The target was a lysozyme, a member of the enzyme family that cuts bacterial cell walls. Its binding site combined a short proline- and phenylalanine-bearing loop with the surfaces of neighboring helices, and the binder was a nanobody of 118 residues.

Target sequence: MKNLKDWIKKQEAFKSHPYLDTVGKLTIGWGRNIEDNGISKDEADYLFDNDFARCQRELAPFPWYVNSPQNVQDALMNMCFNLGIGRLLGFRKMIMALTAKDYTKAAIEALDSKWAEQVGQRAKDVALMMRQG

Starting nanobody: QVQLQESGGGLVQAGGSLRLSCAGSGRTSDIVLMAWFRQAPGKEREFVSSIDLITGATVYRDSVKGRFTIARDNAANAVYLQMNSLKPEDTAVYYCAAIDSDDGARYWGQGTQVTVSS

Predicted complex (target, then binder):
Amino acid sequence: MKNLKDWIKKQEAFKSHPYLDTVGKLTIGWGRNIEDNGISKDEADYLFDNDFARCQRELAPFPWYVNSPQNVQDALMNMCFNLGIGRLLGFRKMIMALTAKDYTKAAIEALDSKWAEQVGQRAKDVALMMRQG
Amino acid sequence: QVQLQESGGGLVQAGGSLRLSCAGSGRTSDIVLMAWFRQAPGKEREFVSSIDLITGATVYRDSVKGRFTIARDNAANAVYLQMNSLKPEDTAVYYCAAIDSDDGARYWGQGTQVTVSS
């Protein structure tokens, strides 16, 4: 093998989703036993940066996001990171309010949701962020 | 379900122009946004431009502002991308996308190749 890293990756095979290894440990990627070893803070930051950038790309086509004030954009990024873009797009009344630039109503509609019930104080913080614009 | 068909791609000299078209068919009544994305070889698909089908509001990626114009024709159920002052960096497969209001479903066309020669 000219490259030890390539040799090991070939033997471990890449798995994008968790699986049980030969001794029953939850494993992912190039053979990382995440049950026993977890991930480091640096690895978590790398994943976070990727997930954050994905939300930015996913929101970029929407005028109600792009044309809103920074505080509203921050609130919507927070929701996208938590919910994913698909579920966020289901907030029809909130999006109608955002389109009308009525950020007080958008905040009310964000709170009138199953998401708000599930995440509690986080939803209240997000709604307050929308209203401060 | 929605079917999207792109057309208008081709080979053009730098500084030239092309007009891409995207025709939608099927159940289009729930589509709220239409957009163009592009993908160059070895790169990720990237957003180019969009138009909100309810308000007419548009968004452009910074690198195409002033050169590209997105517009729609409600009667023809079509979206156009007028591409002027083309640069070699604009070389890519261009994809039309439509976004559904109900569940955020995103529909894609098959893509049309744009090649800008220096």

Numbering runs sequentially along each chain and follows no antibody scheme. All structures and effects on binding described here came from computation, not from experiment.

At the start, the binder's L33 (CDR1), F47 (framework), S50, A57 and V59 (CDR2), and I99 (CDR3) lay against the target's stretch from A60 to V66, while the binder's D102 paired with target R92. Each design added swaps, always in the binder, to the best sequence so far, called the incumbent, and was compared with it.

The first design was V32I+T55S+S101G. V32 in CDR1 had no stable contact, T55 in CDR2 grazed target T99, and S101 in CDR3 brushed target L89 and R92. Predicted affinity increased, and this became the incumbent. I32 now reached target L89, while S55 and G101 remained marginal. Isoleucine's extra carbon plausibly closed a gap between hydrophobic side chains, though the credit belonged to the swaps as a group.

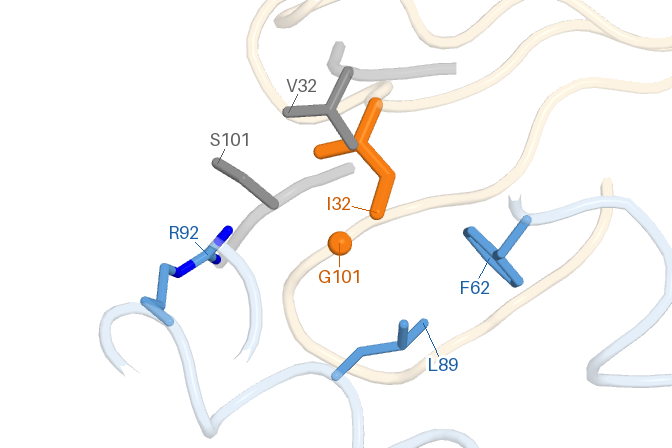
S101G and V32I near target F62, L89 and R92, with old side chains in gray, new ones in orange and target residues in blue. Dashes in these pictures mark polar contacts in a single prediction; the text counts only contacts that most of the models share.

Next came S50Y+T58Y+I99Y. In CDR2, S50 had rested on target P61 and hydrogen-bonded to its backbone, and T58 had skimmed target P63; I99 had leaned on target F62. The predicted effect was strongly negative. No reliable pose emerged, so the new contacts were unknown. Tyrosine is far larger than any of these residues, and crowding was a reasonable suspicion.

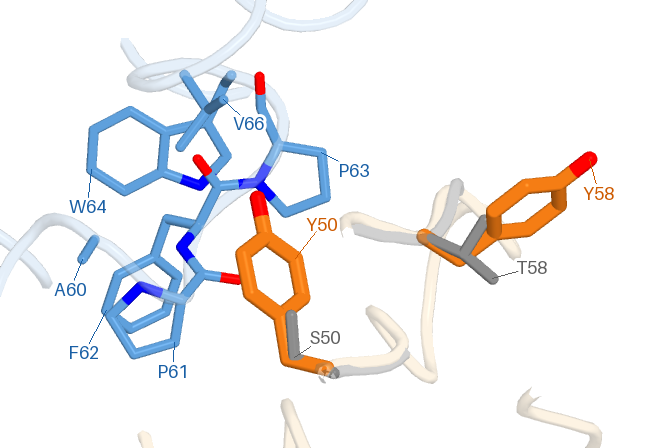
S50Y and T58Y overlaid on the incumbent's pose, with target A60 through W64 and V66.

S50R+S55N+D103W changed the same hydrogen-bonding serine, along with S55 near target T99 and the CDR3 residue D103, which just reached target G86. By the model, this design was far less likely to bind, and it could not be placed with confidence. A second bulky replacement for S50 suggested little room beside target P61, although the other swaps could have contributed.

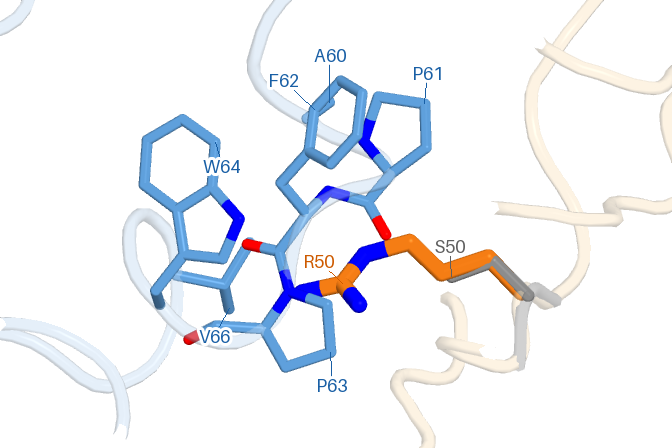
S50R overlaid on the incumbent's pose, with target A60 through W64 and V66.

In L33F+A57R, the leucine had sat against target P61 and F62, and the alanine against target P63. Predicted affinity decreased sharply, with no dependable pose to inspect. Phenylalanine is hydrophobic like leucine but broader and more rigid, while arginine brought length and charge toward a nonpolar proline. Either might have spoiled the fit.

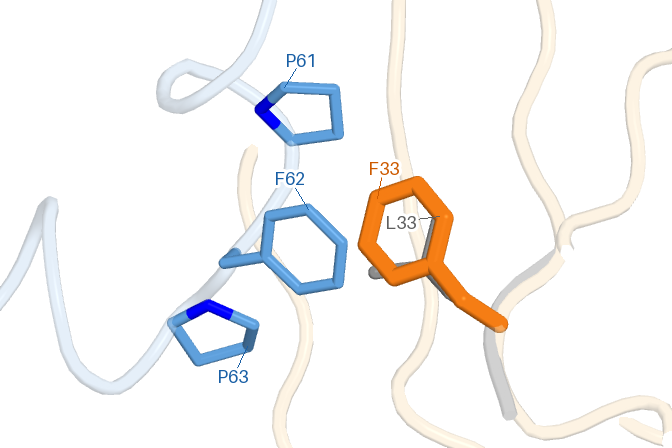
L33F overlaid on the incumbent's pose, with target P61, F62 and P63.

L33V+A57I+I99L exchanged aliphatic residues for one another where the binder met target P61 and F62 (L33), P63 (A57) and F62 (I99). The predicted effect was large and negative, and the binding pose was again uncertain. Since all the side chains stayed hydrophobic, their length and branching probably mattered.

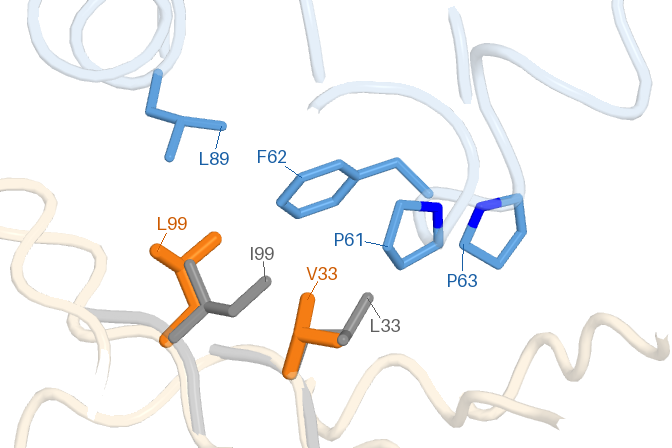
L33V and I99L overlaid on the incumbent's pose, with target P61, F62, P63 and L89.

G56D+A57G altered adjacent CDR2 positions. G56 had made no lasting contact, and A57 had rested on target P63. The model rated this design more likely to bind, and it took over as incumbent. D56 stayed clear of the target and G57 only grazed P63, so the contacts did not explain the gain. Glycine can adopt backbone angles that other residues resist, and moving it along by one position may have eased the loop's shape.

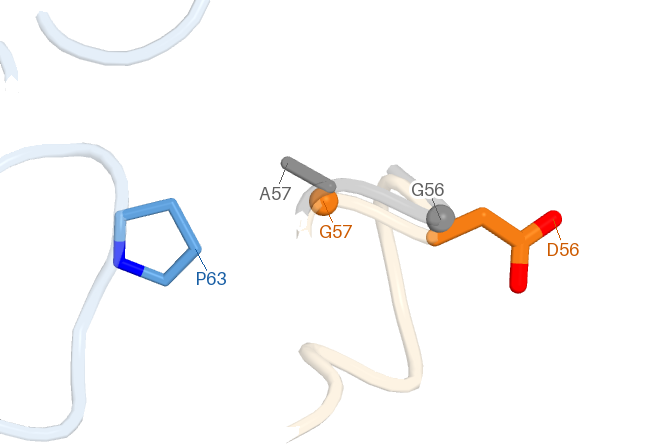
A57G and G56D beside target P63.

L33V+S55D followed, shortening the leucine that covered target P61 and F62 and putting a charge on the position that brushed target T99. Predicted affinity fell steeply, and no trustworthy pose was found. Valine at 33 had now appeared in two such designs, hinting that it fitted the loop poorly, but an aspartate placed next to the binder's D56 was also a suspect.

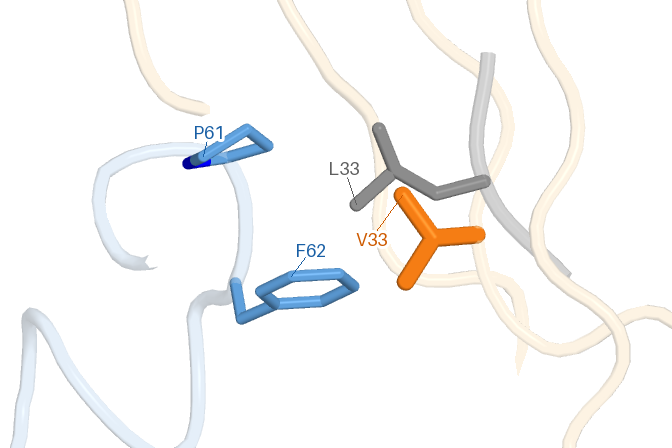
L33V beside target P61 and F62.

With G57F+V59A+G101M, the residues replaced were G57, lightly touching target P63; V59, set against target P63 and V66; and G101, at the edge of target L89, G90 and R92. The predicted effect was negative. F57 reached target T99, A59 kept the valine's partners, and M101 lay along target R92. The binder's F37 and F47 gained contacts with target P61 and A60, respectively, and its T58 formed a backbone hydrogen bond to target N67. However, I32 lost target F62 and L89, suggesting that the binder had shifted and traded useful packing for less useful contacts.

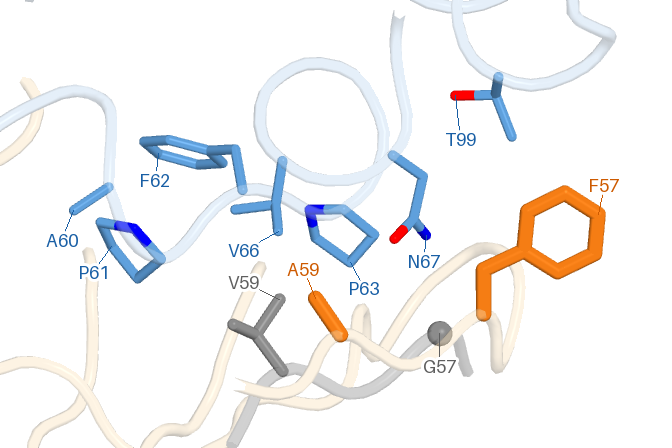
V59A and G57F with target A60 through P63, V66, N67 and T99.

D103N+R106W lay in CDR3. D103 had been barely in contact with target G86, and R106 had hovered near target R57, E58 and P61. Predicted affinity increased, and both swaps were carried forward. N103 remained peripheral, whereas W106 settled against target P61. A flat aromatic ring stacks well on proline, making this the likelier explanation, though neither swap was tested alone. In this new incumbent, I99 also reached target L89, and the backbone of G101 hydrogen-bonded to target R92.

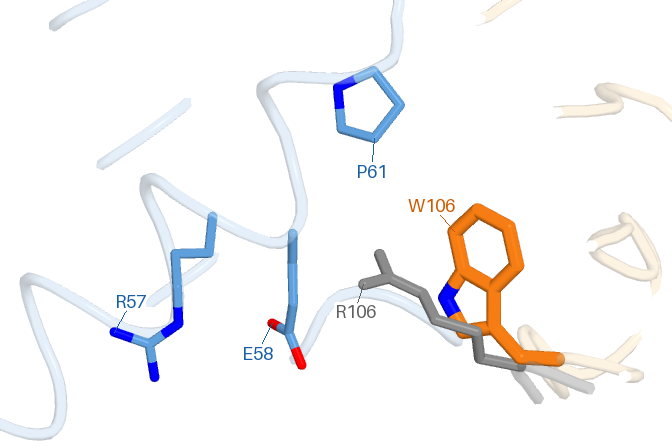
R106W with target R57, E58 and P61.

D52S+G104D replaced a CDR2 aspartate that lay against target P63 and a CDR3 glycine that skirted target G86 and L89. The design was much less likely to bind, by the model, which gave it no convincing pose. Serine may have left the proline less well covered, or the new carboxylate may have been unwelcome beside hydrophobic L89.

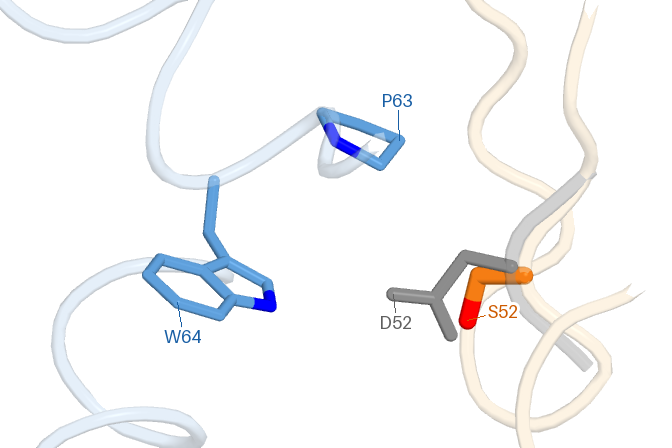
D52S overlaid on the incumbent's pose, with target P63 and W64.

S29D+A105R put charges at a CDR1 and a CDR3 position, neither of which had touched the target consistently. Predicted affinity was essentially unchanged, and the incumbent stayed. The new side chains also made no regular contact, so their charges presumably faced solvent.

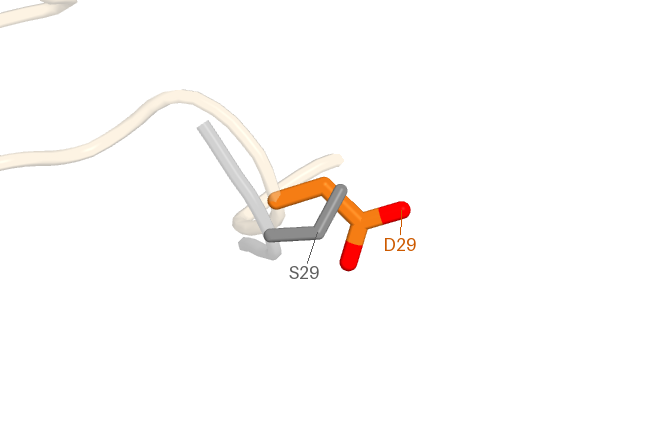
S29D, with no target residue near enough to be drawn.

G101D+G104L gave side chains to two glycines: G101, whose backbone bonded to target R92, and G104, on the fringe of target G86 and L89. The predicted effect was neutral, and the swaps were not kept. D101 retained the backbone bond and added a salt bridge to R92, while L104 packed against L89. Meanwhile the binder's D102 lost its bridge to R92, and I32 lost L89. The new residues appeared merely to have taken over existing jobs.

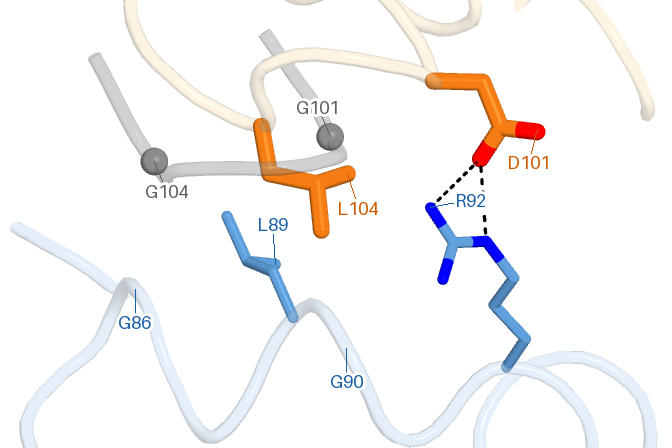
G104L and G101D with target G86, L89, G90 and R92.

S55V+G57S returned to CDR2, where S55 had grazed target T99 and G57 target P63. There was a large decrease in predicted affinity. V55 and S57 each made fuller contact with those partners, but I32 came away from target L89. Extra bulk in this loop may have nudged the binder out of position, so that closer local contact came at a cost elsewhere.

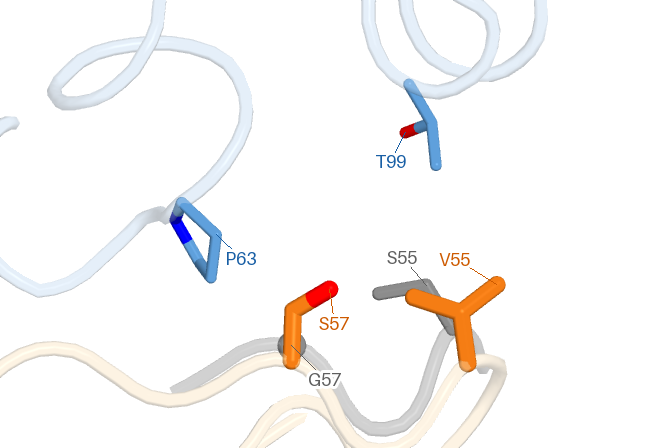
S55V and G57S with target P63 and T99.

I32V+L33G trimmed CDR1, where I32 had spanned target F62 and L89, and L33 target P61 and F62. The predicted effect was heavily negative. V32 held only F62, and G33 had no stable contact. The binder's A35 and I99 picked up target P61, and F47 picked up target A60, but these apparently could not replace the hydrophobic surface that had been removed.

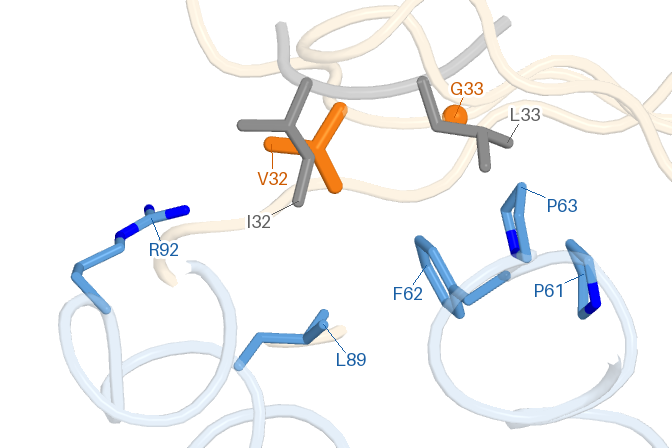
I32V and L33G with target P61, F62, P63, L89 and R92.

In I99T+G101L, the isoleucine had bridged target F62 and L89, and the glycine had supplied the backbone bond to target R92. Predicted affinity decreased. T99 of the binder kept only F62, L101 merely brushed R92 without the hydrogen bond, and I32 lost L89 as well. A smaller, more polar residue at 99 probably left the hydrophobic patch less well covered.

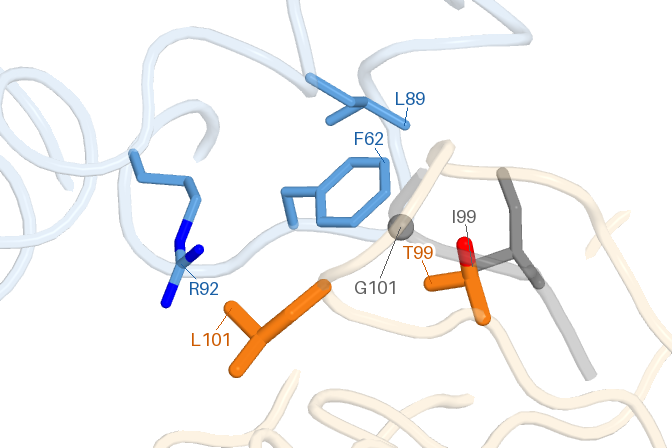
I99T and G101L with target F62, L89 and R92.

S55T+G57A+D102S restored two starting residues, at positions lightly touching target T99 and P63, and replaced the aspartate paired with target R92. By the model, binding became far less likely. T55 stayed marginal and A57 rested on P63 again, while S102 made no stable contact. Losing the salt bridge was a natural explanation, since serine is short and uncharged, but the reversions also undid parts of earlier improvements.

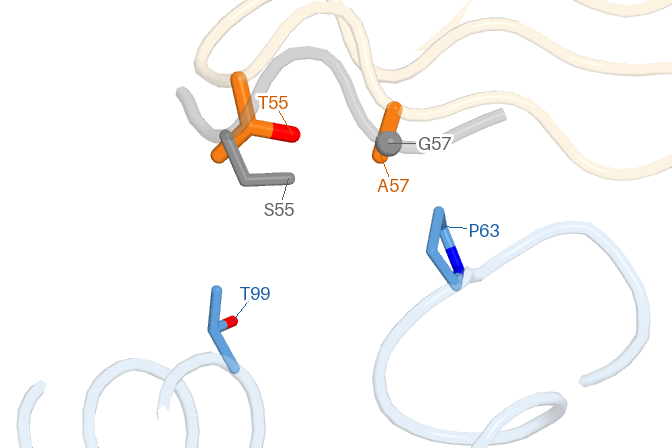
G57A and S55T with target P63 and T99.

L33A+I99V+G101F shrank L33, which had covered target P61 and F62, and I99, which had covered target F62 and L89, and enlarged the glycine bonded to target R92. The predicted effect was negative. A33 and V99 each retained only F62, and I32 lost L89. F101 spread over target R92, I95 and M96, and the binder's I54 also reached M96. This new packing may have softened the loss, which was smaller than in the other designs that changed L33, but it did not make up for it.

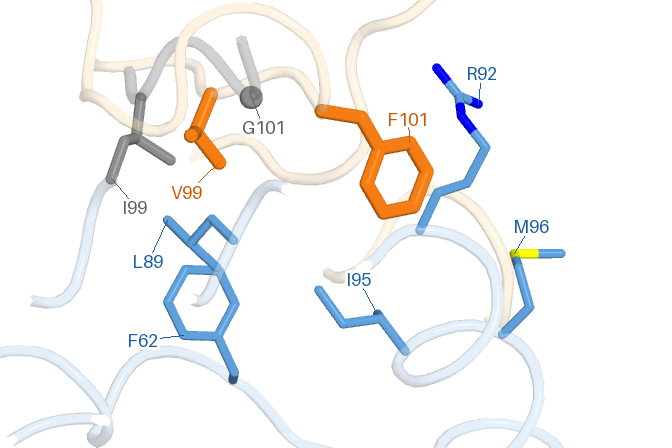
G101F and I99V with target F62, L89, R92, I95 and M96.

The best design overall was therefore the incumbent formed by D103N+R106W, carrying V32I+T55S+G56D+A57G+S101G+D103N+R106W relative to the start. Its predicted affinity was far higher than that of the starting nanobody, and its interface was modelled with confidence.

Final nanobody: QVQLQESGGGLVQAGGSLRLSCAGSGRTSDIILMAWFRQAPGKEREFVSSIDLISDGTVYRDSVKGRFTIARDNAANAVYLQMNSLKPEDTAVYYCAAIDGDNGAWYWGQGTQVTVSS

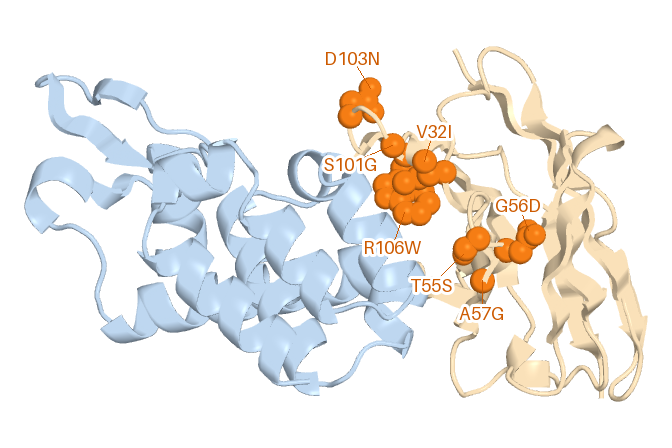
The whole final complex, with the target in pale blue, the binder in pale orange and side chains that differ from the start as orange spheres.

The predictions favored close, mostly hydrophobic coverage of the target's P61, F62 and P63, extended to L89. On the binder, that meant full-sized aliphatic side chains at I32, L33 and I99, aromatic rings at F47 and W106 against target P61, V59 across target P61, P63 and V66, and D52 beside target P63. Polar anchors completed the site: a small S50 bonded to the backbone of target P61, and target R92 was held by the G101 backbone and an acidic side chain, supplied by D102.

The predictions disfavored bulky residues at binder position 50, replacing L33 or I99, enlarging S55 and G57 together, and leaving target R92 without an acidic partner. Because swaps always came in groups, these were patterns and not isolated effects. Charges away from the interface made no apparent difference, and new contacts brought no predicted gain when they displaced the binder's existing hold on target F62, L89 or R92.